# Mutating a nanobody against a diamine N-acetyltransferase

The starting design is a 125-residue nanobody (VHH) that lies across a helical patch and a group of acidic loops on a diamine N-acetyltransferase from Spirochaetaceae. All structures and binding effects described here are computational predictions, not measurements.

Target sequence: MDNHIIELKEIGNENWRDVYKLEVFEEQKEFVADPGYYMCLCSYGSLWHPLAIYRDNAPIGFIMWAIDDEDNSCWLGGFLIDKNFQRKGCGRKALELIMKKLRTEKNPDSFALSYLPSNDASGLYYLLGFRETGEKEDDEIVARLKLKD

Starting nanobody: EVQLVESGGGLVQPGGSLRLSCAASGFPILFGRLAWFRQAPGKEREGVSGINVDKGSTYYADSVKGRFTISSDNAKNTVYLQMNSLRPEDTAVYYCARREYPRTSRLRENNVKYWGKGTLVTVSS

Co-folded model of the target and the binder:
């Protein structure tokens, strides 16, 4: 049994290098970009907002979020957990935590995300309440979690 | 400051070719989602082609598939539209656009944040 604490932290001068060093398994690199790319994407745009995922004061992952003003949905993207921390429940806890935080802070009508059909993470999203809508982004499947009727 | 500067427009006969360039500044195109739109006289502006530079994914309107090719050059921070087998109905002002929207595959105007000034392409005999 793990009594580990999962936290979300802003990324800044104190921790961006630790986030930069996070690495997924080689076979997963077709599904997610490097953390450096995502940090630059967030910095050069005004849409995506990055967060670091911590376990017991150690950075273990990354996620970013954005609001779609057309339908008041909150998109989650760039989600990755370092290879040494995968399949230990950390991803689930991190997703639950960011959704709780953003429900309070942004009051969205839904959460949304997309993934390649071959990405094993789809089962986790289904367990969290995400459902495929038939929408596509590029070759990725869109799934949504409705918060309001 | 984000800027998009189009070039390469001109007059060409039906069946001819042109290559449009969009020189970007203020951001690396690697982190951008770039597209070409066009507006013919008396028509609404429409999406022509898009590129997600980081993924290498490309998109084309049905009307230009097989004739137009979008590409990029990170070293020059530039996106290109190679237009072959041009037809009179391709006559339009062509705009380079940067999209900022979580949904990346749609060539819809409402997800464009930055527009270039446009370059005129005229296809006539």

Numbering is sequential along each chain rather than by an antibody scheme. In binder loop CDR1, F31 rests against the target's helical Y37, C40, L41 and Y44, and P28 also meets Y44. In CDR2, D54 hydrogen-bonds to target Y37, and N52 and Y59 to target D138. In CDR3, P102 lies against the target's W48 and W75, while R103 forms salt bridges with its D68 and D71.

Each trial mutates the parent sequence, the best binder so far, and is compared with it.

## Trial 1: L30I and K113R

Binder L30 grazes target Y37, and K113 has no lasting partner. With both mutated, the design ranks better and becomes the parent sequence.

I30 remains marginal, but R113 hydrogen-bonds to target S46, plausibly helped by arginine's reach and broad donor group. Elsewhere, binder K55 pairs with target D138 as S105 loses it, and binder E100 bonds to the target S46 backbone. Neither mutation can be credited alone.

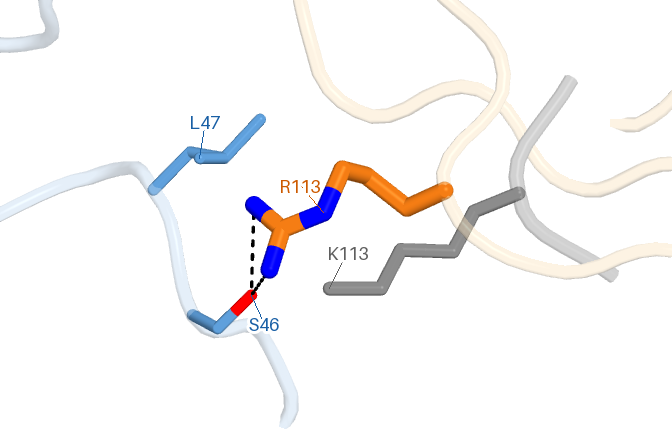
K113R beside target S46 and L47, with the old side chain gray, the new one orange and target residues blue. Only one of the repeated predictions is pictured each time, with dashes for its possible hydrogen bonds; only those that persist from model to model count as bonds in the text.

## Trial 2: N52H and N110Q

Binder N52 and N110 hydrogen-bond to target D138 and E70, respectively. The predicted effect of replacing them is negative, so the parent sequence stays.

The variant cannot be placed reliably. Both replacements can donate hydrogen bonds, but their larger size may spoil the geometry.

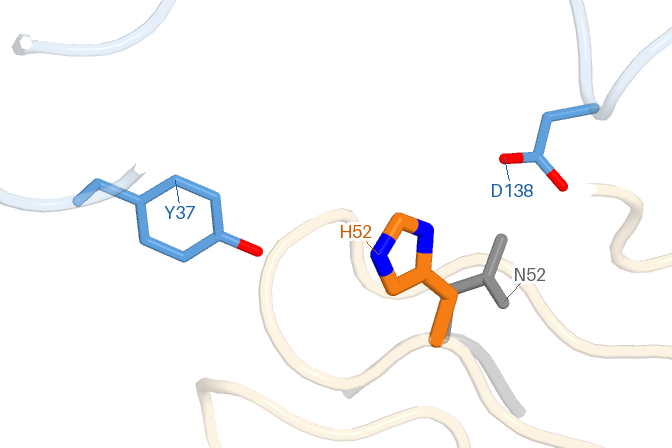
N52H with target Y37 and D138.

## Trial 3: D54Y and R108E

Binder D54 touches and hydrogen-bonds to target Y37, while R108 forms a salt bridge with target E70. The modelled interface improves, and both mutations are carried forward.

Y54 lies against target A33 and Y37, where a ring can cover more nonpolar surface than aspartate. E108, however, faces the similarly charged E70, and binder K55 loses its bridge to target D138. The new packing may outweigh these costs, though the mutations are not tested separately.

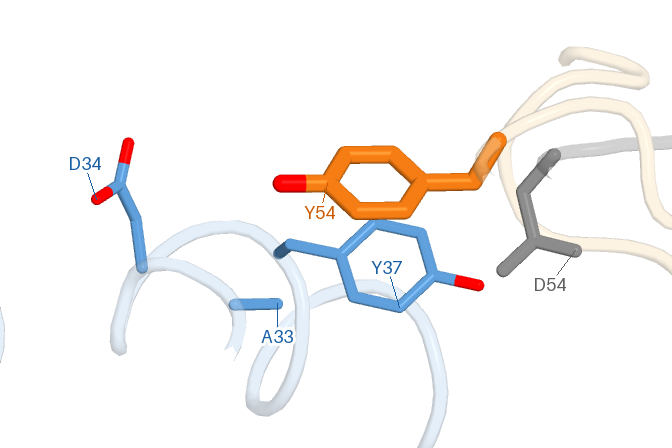
D54Y with target A33, D34 and Y37.

## Trial 4: P28I, I30V and N110D

Binder P28 rests on target Y44, while I30 and N110 only brush target Y37 and E70. This combination ranks far worse and is dropped.

No dependable binding arrangement emerges. Losing proline could loosen CDR1, and D110 could repel target E70, but both explanations are conjecture.

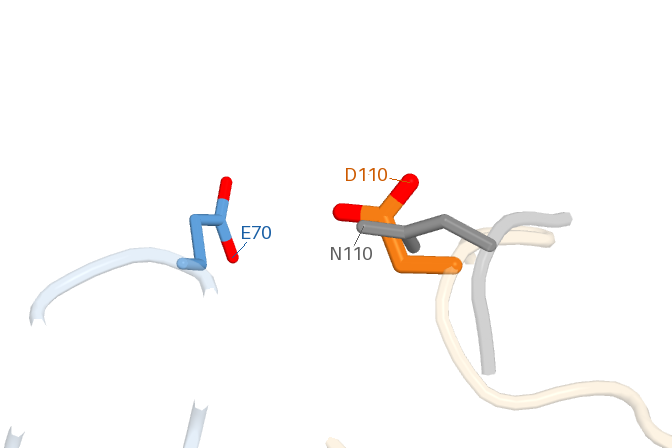
N110D near target E70, with the variant laid onto the parent's pose.

## Trial 5: F31Y and R103V

Binder F31 covers the target's helical patch. R103 bridges to target D68 and E135 and lies against W75 and E137, close to the positive R144. The calculation disfavors the pair, leaving the parent sequence unchanged.

The nanobody binds in a different orientation, with Y31 at target K136 and V103 at target E70 and the D69 backbone. Valine cannot pair with acids, so losing that anchor may explain the move.

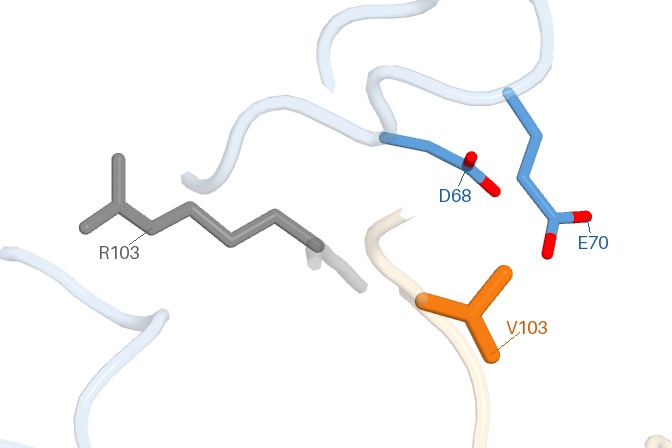
R103V with target D68 and E70, the old binder laid onto the new pose.

## Trial 6: S57G, P102Y and N110T

Binder S57 hydrogen-bonds to target D138, P102 nestles among target L47, W48, D68 and W75, and N110 grazes target E70. The modelled interface deteriorates, and the variant is set aside.

G57 loses its partner, Y102 misses W48, and T110 stays peripheral. Binder E100 also loses its bonds to target S46, suggesting that the bulky tyrosine shifts CDR3. New contacts, including a bridge from binder R33 to target D138, evidently do not compensate.

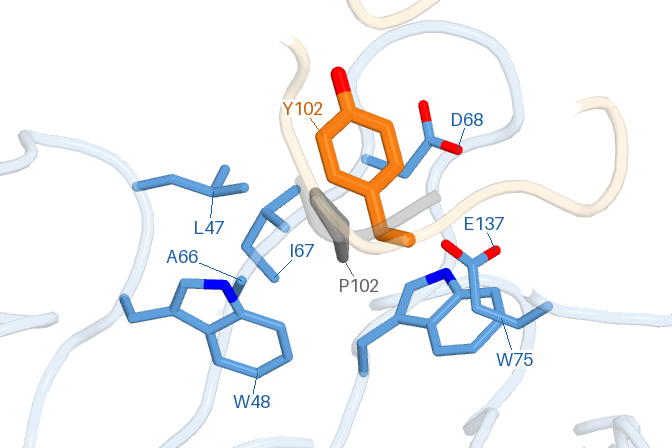
P102Y among target L47, W48, A66, I67, D68, W75 and E137.

## Trial 7: Y101S, S105T and N110A

These binder residues make only glancing contacts: Y101 with target L47, S105 with target K136 and E137, and N110 with target E70. Together the mutations are expected to enhance affinity, and the variant becomes the parent sequence.

T105 settles against E137, perhaps through its added methyl group. S101 remains marginal and A110 has no partner. Binder R106 gains a salt bridge to E70, although E100 loses contacts along target G45 to L47. Smaller neighbors may let CDR3 seat differently.

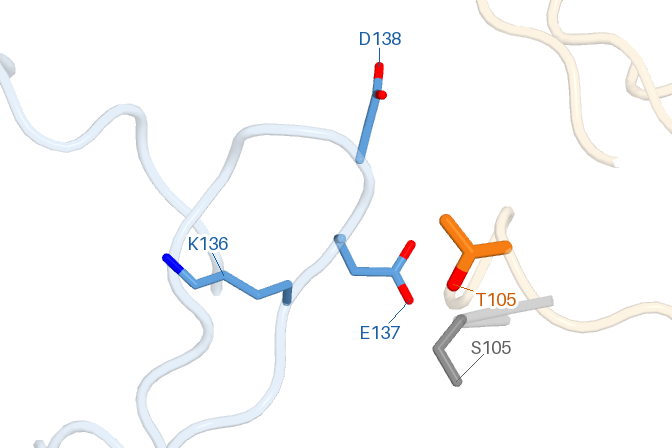
S105T with target K136, E137 and D138.

## Trial 8: I30S and R103M

Binder I30 skims target Y37, whereas R103 now bridges to target D68, E70 and D71. The predicted effect is strongly negative, and neither mutation is kept.

The binding orientation changes, leaving S30 unengaged and M103 just brushing target L47, I67 and D68. Methionine offers length without charge, which suggests that this acidic site needs the charge.

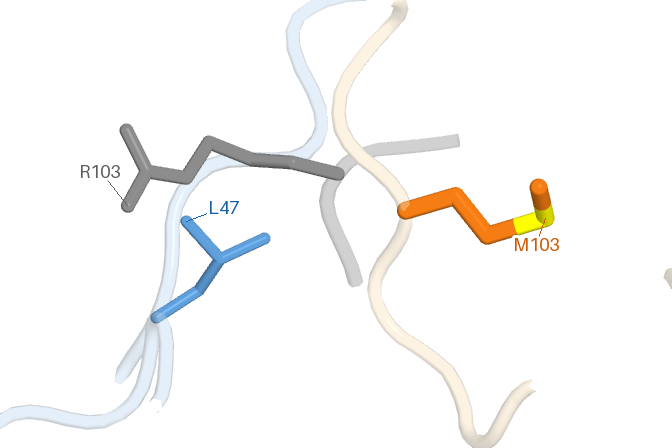
R103M near target L47, the old binder laid onto the new pose.

## Trial 9: F31M and R33L

Binder F31 contacts target Y37, C40, L41 and Y44, and R33 lightly touches Y37 and L41. The variant ranks worse, so the parent sequence stands.

M31 reaches the same residues, while L33 loses contact. A flexible chain may fit this aromatic surface less snugly than a ring, though R33L could also contribute.

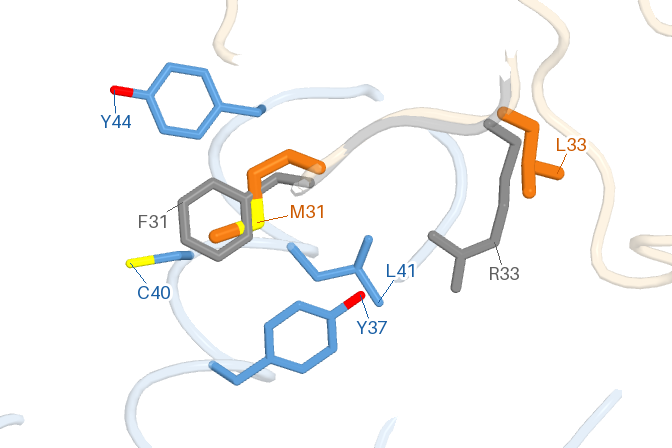
F31M and R33L with target Y37, C40, L41 and Y44.

## Trial 10: F31L and E100D

Binder F31 sits on the helical patch, and E100 hydrogen-bonds to target S46. Mutating both is expected to reduce affinity sharply, and the variant is discarded.

L31 keeps the same partners, but D100 loses the bond and merely grazes target L47. Aspartate, one carbon shorter, probably cannot reach S46, and the missing ring may add to the cost.

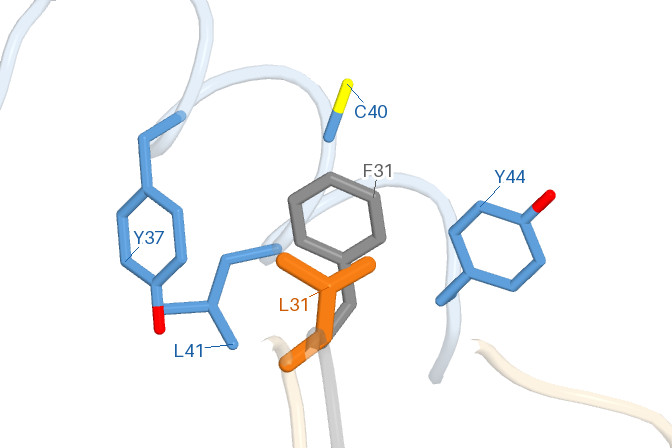
F31L with target Y37, C40, L41 and Y44.

## Trial 11: F31Y, T104P and E108R

Binder F31 occupies the helical patch, T104 hydrogen-bonds to target E137 through backbone and side chain, and E108 lies near target E70. The predicted effect is neutral, and the parent sequence is retained.

Y31 keeps the patch contacts, so tyrosine appears tolerable. P104 touches E137 but has no hydrogen-bond donor. R108 regains its salt bridge to E70, and binder E100 adds backbone contacts on the target, so gains and losses may cancel.

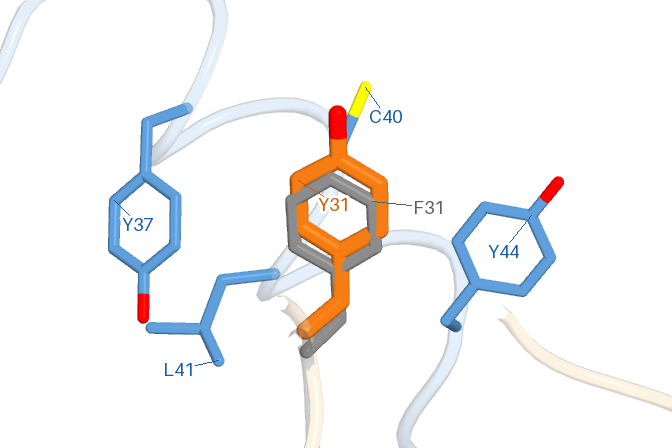
F31Y with target Y37, C40, L41 and Y44.

## Trial 12: F31Y, R103V and E109P

Binder F31 holds the helical patch, R103 pairs with target D68, E70 and D71, and E109 has no regular partner. The calculation strongly disfavors this set, and it goes no further.

The nanobody again shifts. Y31 brushes target G134, K136 and E137, V103 meets target D68 and E70 without salt bridges, and P109 stays unengaged. Since Y31 keeps its place in trial 11, losing R103 is the likelier cause.

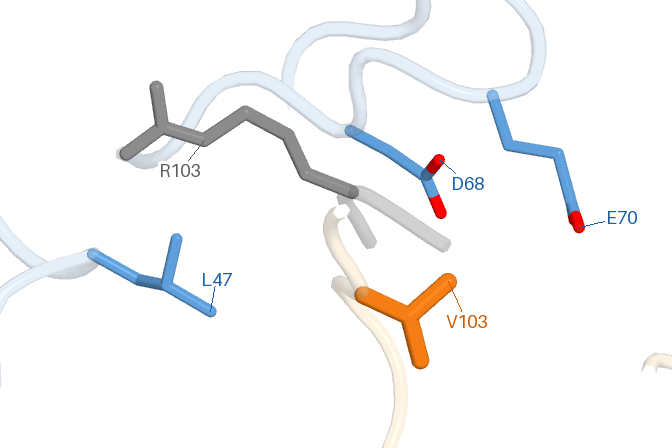
R103V with target L47, D68 and E70, the old binder laid onto the new pose.

## Trial 13: F31Y, T104P and R113K

Binder F31 lies on the helical patch, while T104 and R113 hydrogen-bond to target E137 and S46. The variant ranks about level with the parent sequence, which stays.

Y31 preserves the packing and K113 still reaches S46, so arginine seems dispensable there. P104 only skims E137, a loss perhaps offset by new bonds from binder E100 to the target backbone. Binder R103 trades target E70 for E135.

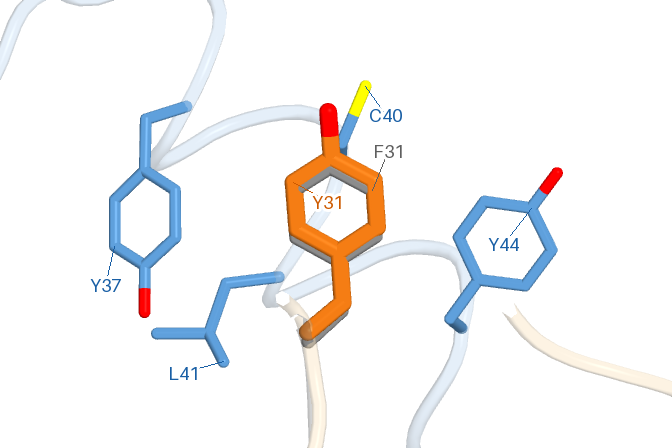
F31Y against target Y37, C40, L41 and Y44.

## Trial 14: F31M and Y59R

Binder F31 spans the helical patch, and Y59 now only grazes target D138. The modelled interface deteriorates markedly, and the mutations are dropped.

R59 gains a salt bridge to D138, but M31 loses target L41. An exposed ion pair may be poor compensation for aromatic packing, although the contacts do not fully explain so large a decline.

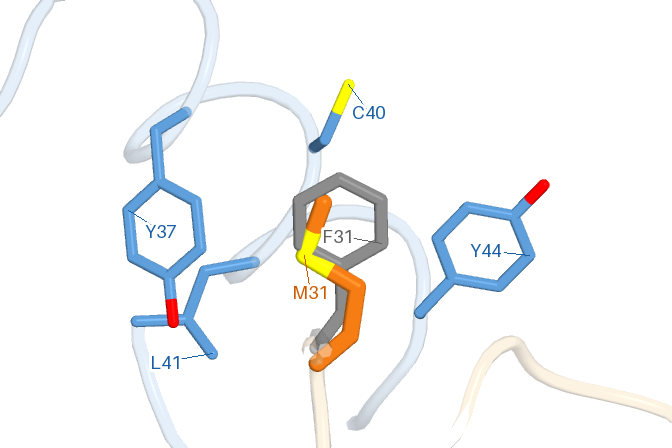
F31M with target Y37, C40, L41 and Y44.

## Trial 15: F27Y and T105S

Binder F27 rests against target Y44, and T105 against target E137. This pair ranks far worse and is not carried forward.

Y27 still meets Y44, but S105 only brushes target K136 and E137, and binder R103 loses its bridge to target E70. Threonine's methyl may help seat CDR3, or the added hydroxyl at 27 may be poorly accommodated.

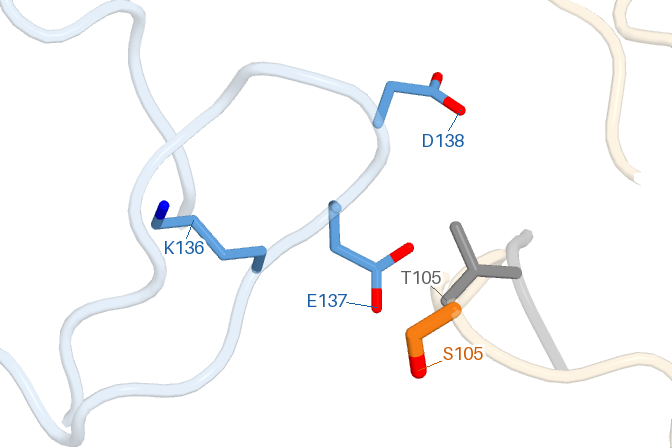
T105S with target K136, E137 and D138.

## Trial 16: F27H, P28I and T104N

Binder F27 and P28 both contact target Y44, while T104 hydrogen-bonds to target E137. The predicted effect is strongly negative, so the parent sequence remains.

The variant's placement is too uncertain to interpret. The same happens with P28I in trial 4, hinting that proline helps shape CDR1.

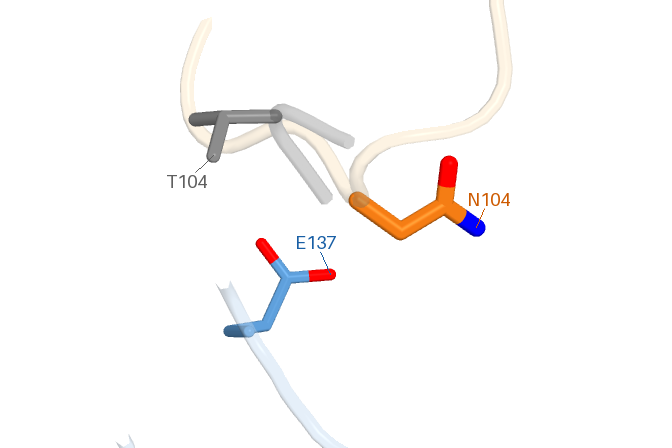
T104N near target E137, with the variant laid onto the parent's pose.

## Trial 17: F27L and T105E

Binder F27 and T105 lie against target Y44 and E137, respectively. Their replacement is expected to reduce affinity greatly and is not adopted.

L27 retains Y44. E105 touches E137 and bonds to the target D138 backbone, but brings negative charge beside that acid. Binder R103 swaps target D68 and E70 for E135 and E137. Repulsion may disturb CDR3, and losing the ring at 27 may also matter.

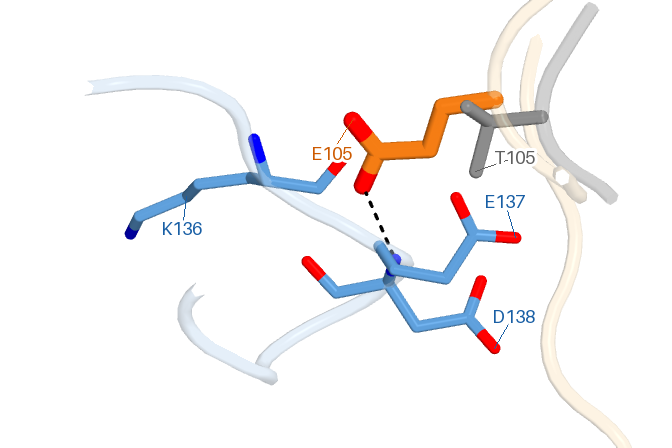
T105E with target K136, E137 and D138.

## Trial 18: E100S, S101I and T105F

Binder E100 bonds to target S46, S101 grazes target L47, and T105 contacts target E137. The calculation heavily disfavors the combination, and the parent sequence is kept.

No reliable complex is predicted. Serine may be too short to reach S46, and the bulkier residues may crowd CDR3.

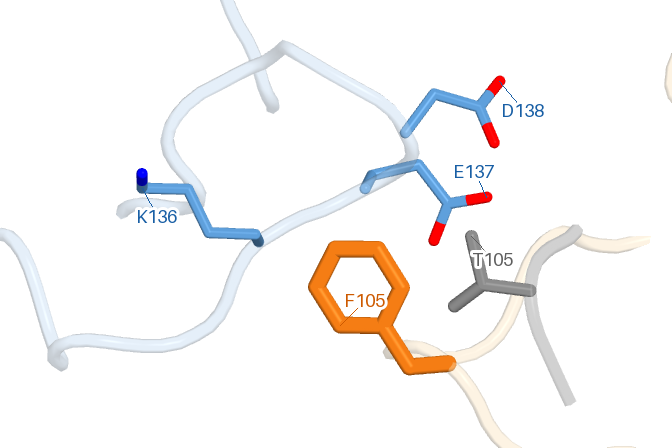
T105F with target K136, E137 and D138.

## The resulting design

The best design comes from trial 7 and carries L30I, D54Y, Y101S, S105T, R108E, N110A and K113R. It ranks far better than the start, with moderate confidence in its predicted interface.

Final nanobody: EVQLVESGGGLVQPGGSLRLSCAASGFPIIFGRLAWFRQAPGKEREGVSGINVYKGSTYYADSVKGRFTISSDNAKNTVYLQMNSLRPEDTAVYYCARRESPRTTRLEEANVRYWGKGTLVTVSS

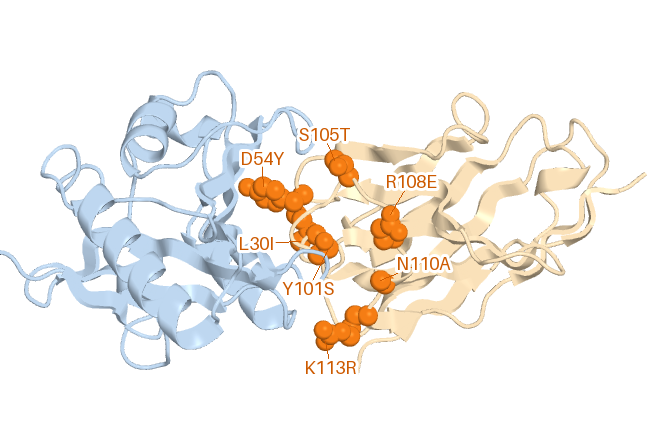
The final complex, with the target pale blue, the binder pale orange and side chains that differ from the start as orange spheres.

## What this target wants from a binder

On the target's helical patch, the predictions favor aromatic packing: phenylalanine or tyrosine at binder position 31, F27 and P28 against target Y44, and Y54 against target A33 and Y37. Beside target W48 and W75, they favor the compact P102.

At the acidic surface, they favor positive charges and hydrogen-bond donors. Binder R103 appears central, bridging to target D68, E70 and D71. It is supported by binder R106 at target E70, K55 at D138 to E140, S57 at D138, and threonines 104 and 105 at E137. Long polar side chains suit the neighboring loop, where binder E100 and R113 reach target S46 and R98 reaches the target Y44 backbone.

The predictions disfavor variants that remove the charge at binder position 103, lose the ring at 31, replace F27 or P28, shorten E100, or put a bulky or acidic residue at 105. Because every mutation is tested alongside others, these preferences are inferences. Charge matching alone is an incomplete guide: binder E108 remains beside target E70 in the best design.